# Editing an antibody Fv against a ubiquitin-like domain-containing protein

The target is a ubiquitin-like domain-containing protein: MAEVYVVRVTVGNNVQKETKDVPSTETLRTTLENANIDYTRGITTLDGSSLKAGDMDKTYAELGITGRTFLLNVVKADNA

The starting Fv, numbered sequentially along each chain: VH: EVQLVESGGNLVQPGGSLRLSCEVSGFTFSGSFMSWVRQAPGQGLEWLSIIQFIGSTNYAESVKDRFTISRPDSKNTLYLQMNSLRAEDTGTYFCARDNIDDGIFPDVWGQGTTVTVSS VL: DIQMTQSPSSLSASVGDRVTITCQASQDVLFFVNWYQQKPGKAPKLLIYGAKTLHTGVSSKFSGSGSGTHFTLTISSLQPEDIATYYCQQGLLQPFSFGGGTKVEIK

Modelled complex:
């Protein structure tokens, strides 16, 4: 049932970002790794929402993402 | 020319319901995120809700579970269904188109429609 | 939630003055800060997005700067048509919060 489609993703952090087209079958973790984003610091967000547990290993298709999305690792969101 | 026109604002009693509409023109509706923002009289702007391409939605905590954003793709219309209205929901409600090319941000706003919740 | 603290809350300046409004984010928002102008009885109007980028059709008298947690909007020469309330907004994390606004008047 799931067809492979293209997602345009902006992936990055406050130091670097890039916009690339990825297959809908790619996981969020793979996108971050291919862009050399250290996601072990801060929090990873998708279109401004923090990821739920396990979402890092889900594909864009499994998350229902089509078209354009923003996958950004940001400095720790709590306790400034 | 990009245009957003809100309607449906009215005087309602606490606990009542109201549906706001936002007619869009001059751009590809399905290619944009859409948001609702409100402003209480004499106060600042409050982000309320966003809807993405495939109907993914998010809400500010103050309206979650009471308000529903929707965008039937066969119409160029954004809706905000407001249930269980409270006095603090009084204000002007703006719809906005979110630009998504270089961030997510309201780049075009409607004129607003006024909701008054009063007993 | 990210708080956006604007200062000052209001200001009065003379025609021709350079005006600077600041916005402080409670955490790093990278470059994702937008600035809006709202005249009385009107909808907000986008001026600047991405901290520094002037929106199409907006006068170059407006400029933005900053990254991380500290951001500024500058009006190079204040004129009567610039009487408005100005808002910053962060666009990094939902809820995409606004600052409290800065009311600008001419004395």
């Amino acid at each position: 049932m799931a067809e492979v489609y293209v997602v345009r993703v902006t992936v990055g952090n406050n130091v670097q970002k890039e916009t690339k087209d990825v297959p809908s079958t790619e996981t969020l973790r793979t996108t971050l790794e291919n862009a050399n984003i250290d996601y072990t610091r801060g929090i990873t967000t998708l279109d401004g929402s923090s990821l739920k547990a396990g979402d890092m290993d889900k594909t864009y298709a499994e998350l229902g993402i089509t078209g354009r999305t923003f996958l950004l690792n940001v400095v720790k969101a709590d306790n400034a | 020319e990009v245009q957003l026109v809100e309607s449906g604002g009215n005087l309602v009693q606490p606990g009542g319901s109201l549906r706001l509409s936002c007619e869009v023109s001059g751009f590809t509706f399905s290619g944009s995120f859409m948001s609702w923002v409100r402003q209480a009289p004499g106060q600042g702007l409050e982000w309320l809700s966003i809807i993405q391409f495939i109907g993914s939605t998010n809400y500010a905590e103050s309206v979650k579970d009471r308000f529903t954003i929707s965008r039937p793709d066969s119409k160029n219309t954004l809706y905000l269904q407001m249930n269980s209205l409270r006095a603090e929901d009084t204000g002007t409600y703006f719809c906005a188109r979110d630009n998504i090319d270089d961030g997510i941000f309201p780049d075009v706003w409607g004129q607003g429609t006024t909701v008054t919740v009063s007993s | 939630d990210i708080q956006m603290t604007q200062s000052p809350s209001s200001l009065s300046a003379s025609v021709g003055d350079r005006v600077t409004i600041t916005c402080q984010a409670s955490q790093d928002v990278l470059f994702f800060v937008n600035w809006y102008q709202q005249k009385p009885g009107k909808a907000p109007k986008l001026l600047i997005y991405g901290a520094k980028t002037l929106h199409t059709g907006v006068s170059s008298k407006f400029s933005g700067s900053g990254s991380g947690t500290h951001f500024t909007l500058t009006i190079s020469s204040l004129q009567p048509e610039d009487i408005a309330t100005y808002y910053c907004q962060q666009g990094l994390l939902q809820p995409f919060s606004f600052g409290g606004g800065t009311k600008v008047e001419i004395k």

All structures and effects on binding here are computed, not measured, and reflect how a structure prediction model judges the interface.

## Round 1: heavy-chain I54V and light-chain F32H

With heavy-chain I54V and light-chain F32H, predicted affinity is essentially unchanged. In CDR-H2, valine rests against target G64 as isoleucine does, and in CDR-L1, histidine takes over phenylalanine's contact with target L72. A shorter branch and a more polar ring seem able to do the same jobs. Neither edit is kept.

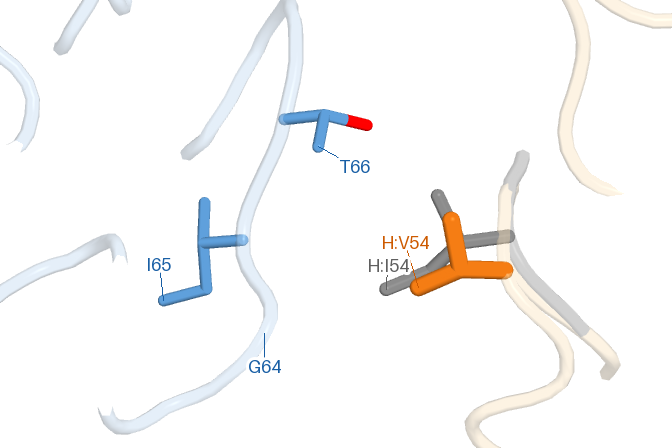
Heavy-chain I54V beside target G64, I65 and T66, with the old side chain gray, the new one orange and target residues blue. Throughout, dashed lines are the polar contacts of just the one model drawn; the text goes by what most predictions agree on, which may be fewer bonds.

## Round 2: light-chain L93P and F96Y

Light-chain L93P and F96Y together are predicted to impair binding severely. In the parent sequence, these CDR-L3 residues lie against target T45 and G48, respectively, but the variant cannot be placed reliably. Proline may distort the loop, or tyrosine's hydroxyl may crowd the target backbone. Both edits are dropped.

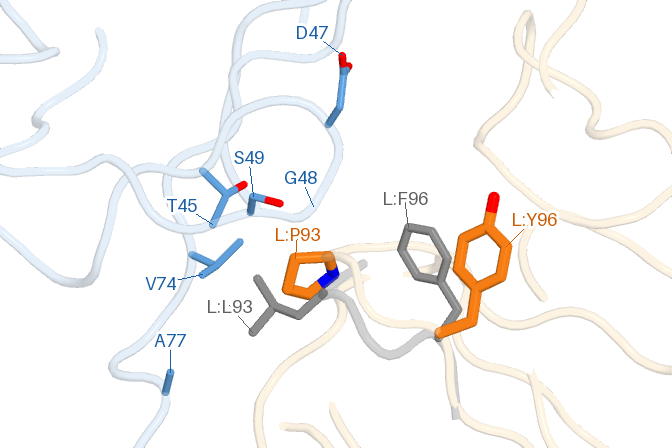
Light-chain L93P and F96Y overlaid on the parent's pose, near target T45, D47, G48 and S49.

## Round 3: heavy-chain D101Q and light-chain L30K

Heavy-chain D101Q with light-chain L30K comes out far behind in the prediction. The parent's D101, in CDR-H3, makes a backbone hydrogen bond to target R68, while its L30 leans on target N13 and N14. The variant's pose is uncertain. Glutamine could in principle keep a backbone bond, so the new charge at light-chain 30 is a plausible but unproven cause. The parent stays.

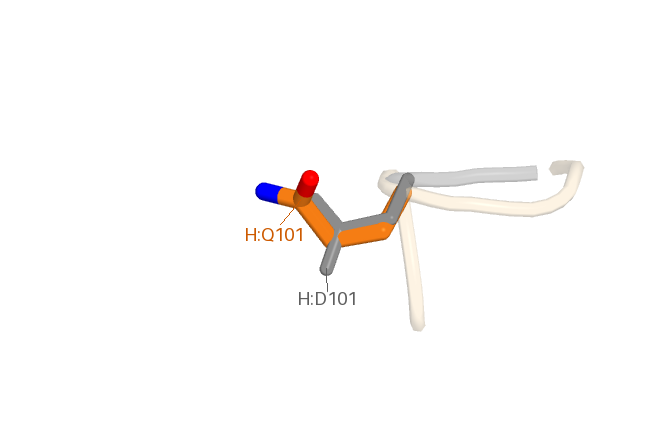
Heavy-chain D101Q overlaid on the parent's pose, with no target residue close enough to draw.

## Round 4: light-chain L92R and L93I

The variant carrying light-chain L92R and L93I is predicted to bind much more weakly. The original leucines meet target V74 and T45, and without them no dependable pose emerges. Arginine is an awkward partner for nonpolar V74, though isoleucine's branch near the backbone could also disturb CDR-L3. Both leucines stay.

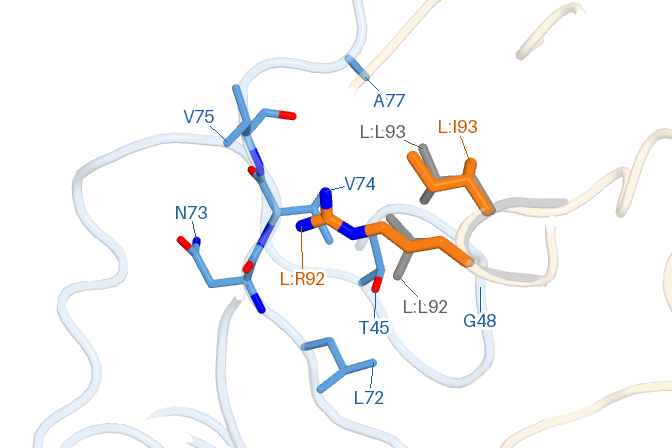
Light-chain L92R and L93I overlaid on the parent's pose, near target T45, L72 and V74.

## Round 5: heavy-chain D101N and G103M

Heavy-chain D101N and G103M leave predicted binding about where it was. Asparagine preserves the backbone hydrogen bond to target R68, suggesting that the acid is dispensable here. Methionine, despite its length, only grazes target F70, just as glycine does. Neither is carried forward.

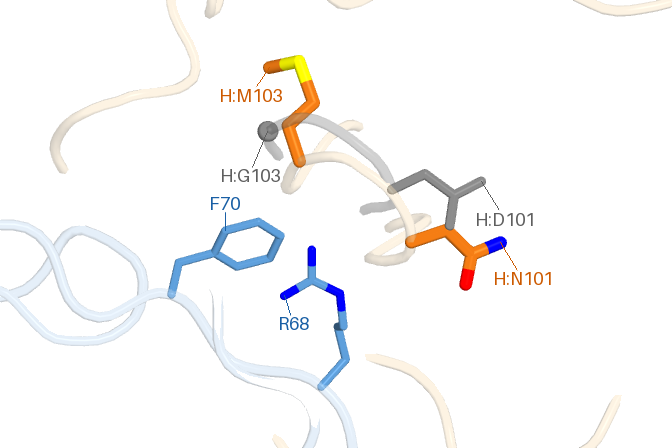
Heavy-chain D101N and G103M beside target R68 and F70.

## Round 6: heavy-chain F53D and D102E

Heavy-chain F53D with D102E is predicted to improve binding. Phenylalanine's contact with target G67 and R68 gives way to an aspartate that brushes T66. Glutamate just reaches target F70, whereas D102 has no stable partner. Elsewhere, light-chain L93 picks up target I43.

These light contacts do not explain the gain well, although an acid may suit the neighborhood of positively charged R68. Both edits enter the parent sequence.

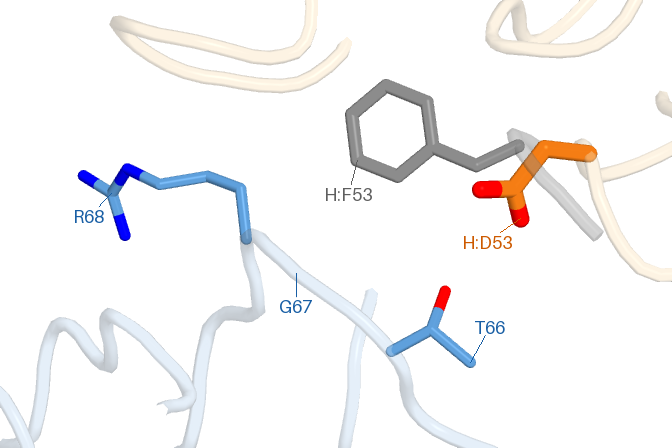
Heavy-chain F53D beside target T66, G67 and R68.

## Round 7: light-chain F96E

Predicted affinity is far lower with light-chain F96E. Phenylalanine covers target G48, while the glutamate variant has no trustworthy pose. The likely trouble is a negative charge brought close to target D47, where it would be repelled and perhaps partly buried. F96 stays.

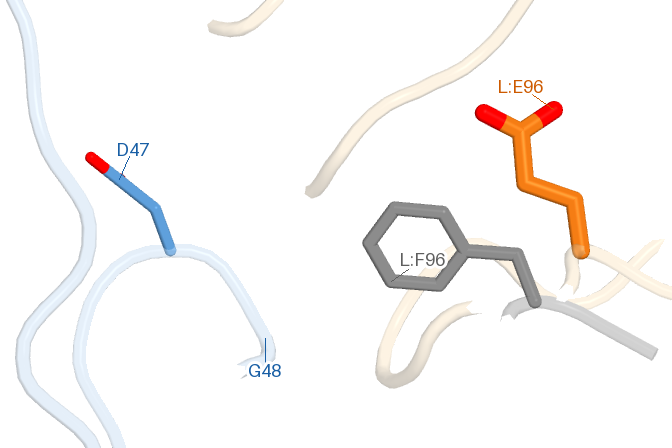
Light-chain F96E with target D47 and G48.

## Round 8: heavy-chain G103R

Heavy-chain G103R is far inferior by the score. Glycine sits at the edge of target F70, and with arginine the model no longer settles on a binding arrangement. Methionine was tolerated in round 5, so arginine's charge or broad tip is a likelier problem than simply having a side chain. The edit is discarded.

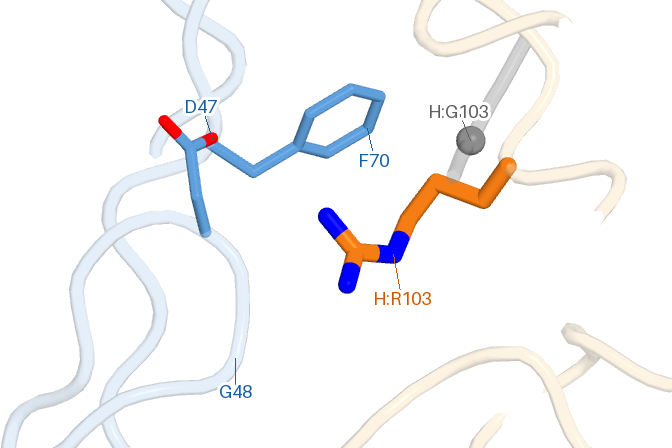
Heavy-chain G103R with target D47, G48 and F70.

## Round 9: heavy-chain Q52R and D53H

Heavy-chain Q52R and D53H finish roughly level with the parent in the prediction. Arginine turns glutamine's faint contact with target D47 into a salt bridge. Histidine hydrogen-bonds to the backbone and side chain of target T66, which aspartate only skims. Heavy-chain I100 also gains a backbone bond to target R68, while light-chain L93 loses I43.

New polar bonds must repay the cost of shedding water, which may be why they bring no net gain. The parent is unchanged.

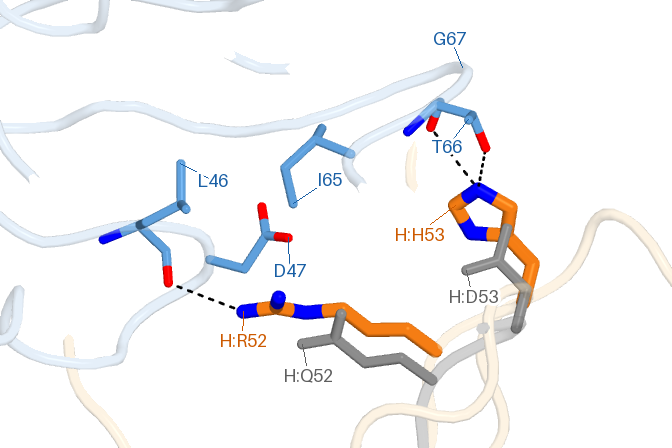
Heavy-chain Q52R and D53H near target L46, D47 and T66.

## Round 10: heavy-chain I54S

Heavy-chain I54S comes out ahead in the prediction. Serine makes only glancing contact with target G64, where isoleucine sits snugly. Across the interface, light-chain D28 and L30 gain contact with target V74, and L93 leaves I43.

A small polar residue may suit this target loop better than nonpolar isoleucine or the valine of round 1, or it may let the Fv settle differently. S54 is carried forward.

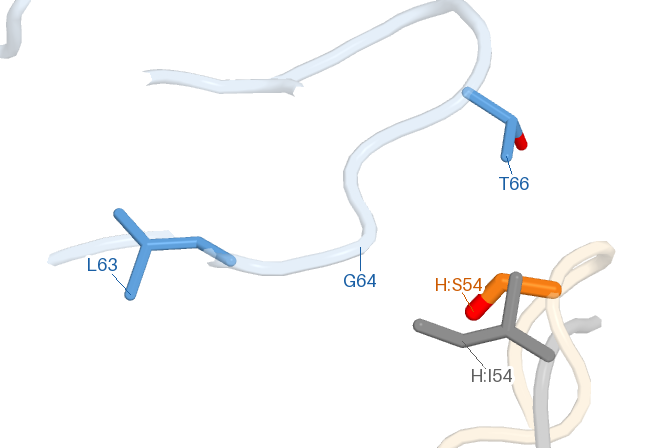
Heavy-chain I54S beside target L63, G64 and T66.

## Round 11: heavy-chain N58R and I104L

Combining heavy-chain N58R and I104L is predicted to impair binding sharply. Arginine hydrogen-bonds to target S49, which asparagine only brushes, and leucine keeps isoleucine's contacts with target D47 and F70. The contacts do not account for the loss, and either edit could be responsible. Both are left behind.

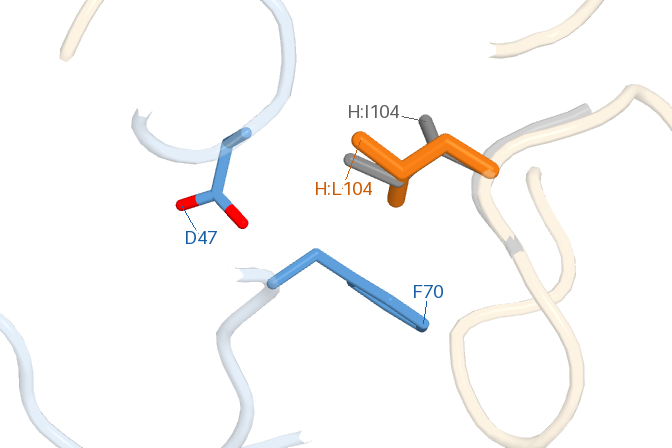
Heavy-chain I104L beside target D47 and F70.

## Round 12: heavy-chain Q52K and light-chain F31D

With heavy-chain Q52K and light-chain F31D, the Fv is predicted to bind more tightly. Lysine lies along target D47 and forms a salt bridge that glutamine cannot. Aspartate replaces a phenylalanine with no lasting target contact and pairs with target K17. Light-chain F32 gains K17 and F70, while light-chain D28 and L30 let go of V74, and L92 of L72.

Matching opposite charges probably helps, though neither edit can take the credit alone, and round 9 bridged D47 without a gain. Both join the parent sequence.

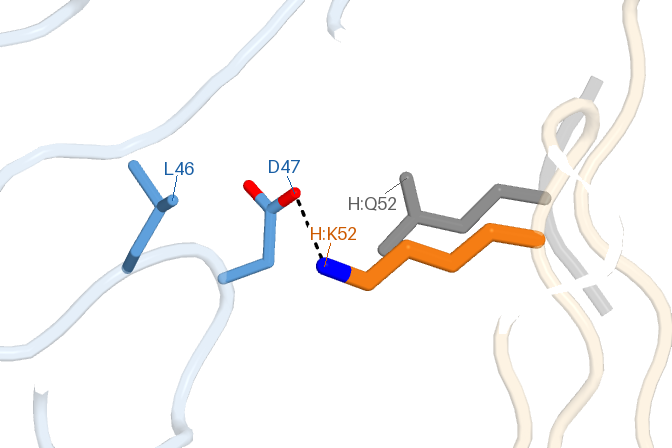
Heavy-chain Q52K beside target L46 and D47.

## Round 13: light-chain F96N

Light-chain F96N makes little difference to predicted affinity. Asparagine gives up the ring's contact with target G48. Meanwhile, heavy-chain S54 settles against target G64, I100 meets F70 and D101 forms a salt bridge with R68, perhaps compensating. That a neutral amide is tolerated supports charge as the problem in round 7. F96 is retained.

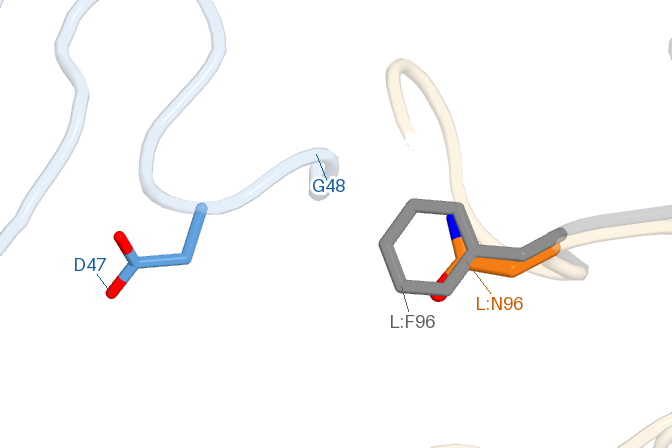
Light-chain F96N with target D47 and G48.

## Round 14: light-chain L30I and L92V

The pair of light-chain L30I and L92V is superior by the score. The contact at position 30 shifts from target N14 to N13, and valine keeps leucine's hold on target V74. Heavy-chain I100 gains a backbone hydrogen bond to target R68, while light-chain D28 loses its bond to N14.

Both positions stay nonpolar, unlike in rounds 3 and 4, and branching nearer the backbone may refine the fit. Both edits are kept.

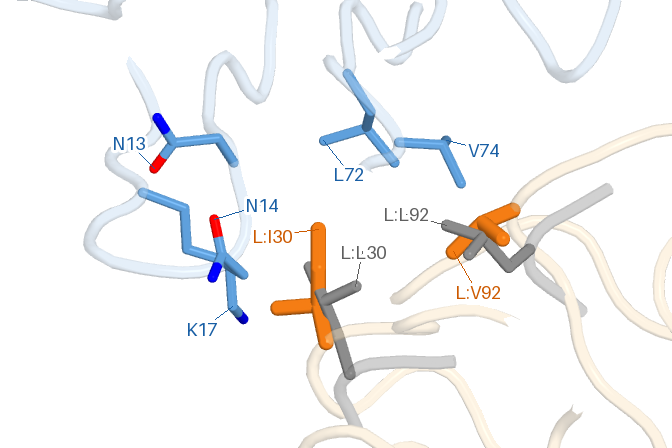
Light-chain L30I and L92V near target N13, N14, K17, L72 and V74.

## Round 15: heavy-chain F33V and light-chain D31Q

Predicted affinity is lower with heavy-chain F33V and light-chain D31Q. In CDR-H1, valine loses phenylalanine's slight reach to target D47 and R68. Glutamine still touches target K17 but cannot form the salt bridge. Light-chain I30 gains target L72, while heavy-chain D53 loses a hydrogen bond it makes to T66 in the parent.

The missing charge pair is a reasonable suspect, although the ring may also support nearby loops. Neither edit is adopted.

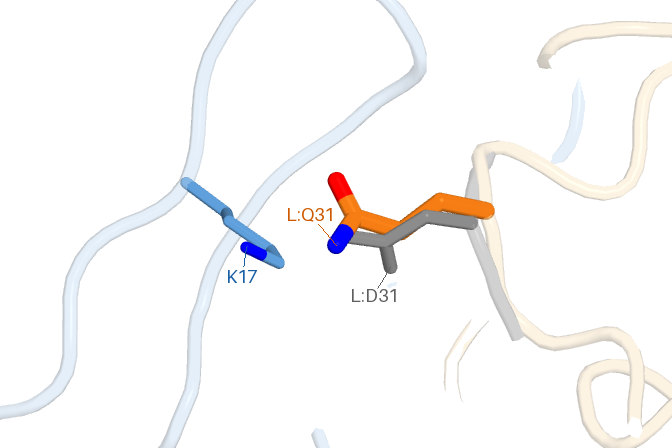
Light-chain D31Q beside target K17.

## Round 16: heavy-chain D101W and light-chain D28W

Heavy-chain D101W with light-chain D28W falls far behind in the prediction. W101 retains the backbone hydrogen bond to target R68. W28 keeps aspartate's contacts with target N14 and V75, reaches A77 and adds a backbone bond to V75. Light-chain I30 also meets target L72.

These added contacts leave the drop unexplained, though trading two acids for bulky rings may carry a cost. The parent stands.

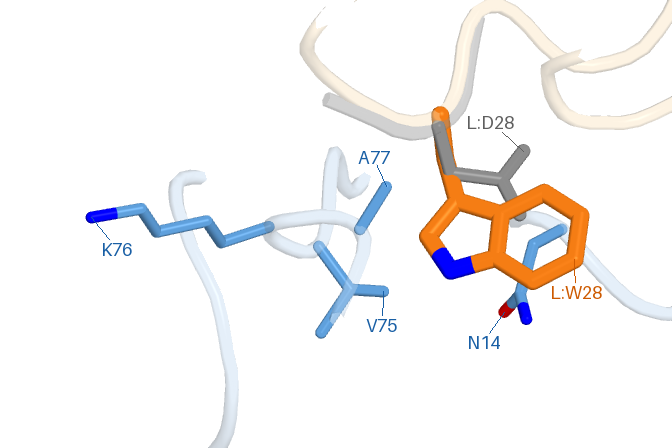
Light-chain D28W beside target N14, V75, K76 and A77.

## What the predictions favor for this target

The best design is the one from round 14: VH: EVQLVESGGNLVQPGGSLRLSCEVSGFTFSGSFMSWVRQAPGQGLEWLSIIKDSGSTNYAESVKDRFTISRPDSKNTLYLQMNSLRAEDTGTYFCARDNIDEGIFPDVWGQGTTVTVSS VL: DIQMTQSPSSLSASVGDRVTITCQASQDVIDFVNWYQQKPGKAPKLLIYGAKTLHTGVSSKFSGSGSGTHFTLTISSLQPEDIATYYCQQGVLQPFSFGGGTKVEIK

It carries heavy-chain Q52K, F53D, I54S and D102E, plus light-chain L30I, F31D and L92V. It is predicted to bind far more tightly than the starting Fv, with a confidently modelled interface.

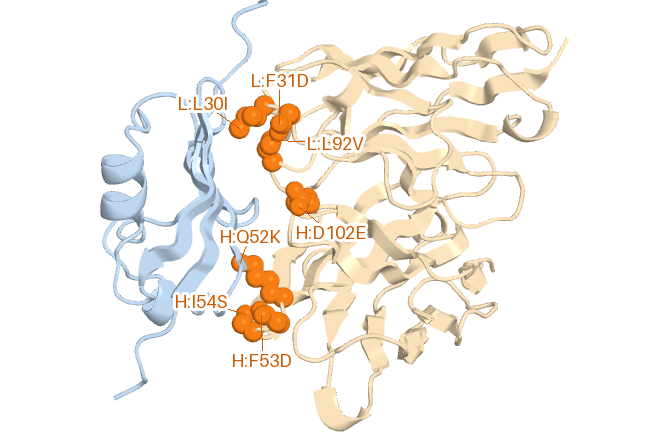
The final complex, with the target pale blue, the binder pale orange and side chains that differ from the start as orange spheres.

The predictions favor opposite charges facing target D47 and K17, supplied by heavy-chain K52 and light-chain D31. Small polar side chains suit the rest of the CDR-H2 contacts: S54 near target G64, D53 bonding to T66 and N58 bonding to S49.

Nonpolar side chains are favored where light-chain I30 meets target N13, V92 meets V74, and F32 spans K17, F70 and L72. Heavy-chain I104 similarly covers target D47 and F70. Backbone hydrogen bonds complete the modelled interface, joining heavy-chain I100 and D101 to target R68, and light-chain Q94 to D47 and G48. Beside G48, light-chain 96 accepts neutral phenylalanine or asparagine.

The clearest things to avoid are glutamate at light-chain 96 and arginine at heavy-chain 103, each predicted to be very damaging alone. Positive charges at light-chain 30 or 92, proline at light-chain 93, and tryptophan at light-chain 28 or heavy-chain 101 also deserve caution. So do arginine at heavy-chain 58 and leucine at 104, though all of these were tried only in pairs. Extra contacts alone do not reliably raise predicted affinity on this target.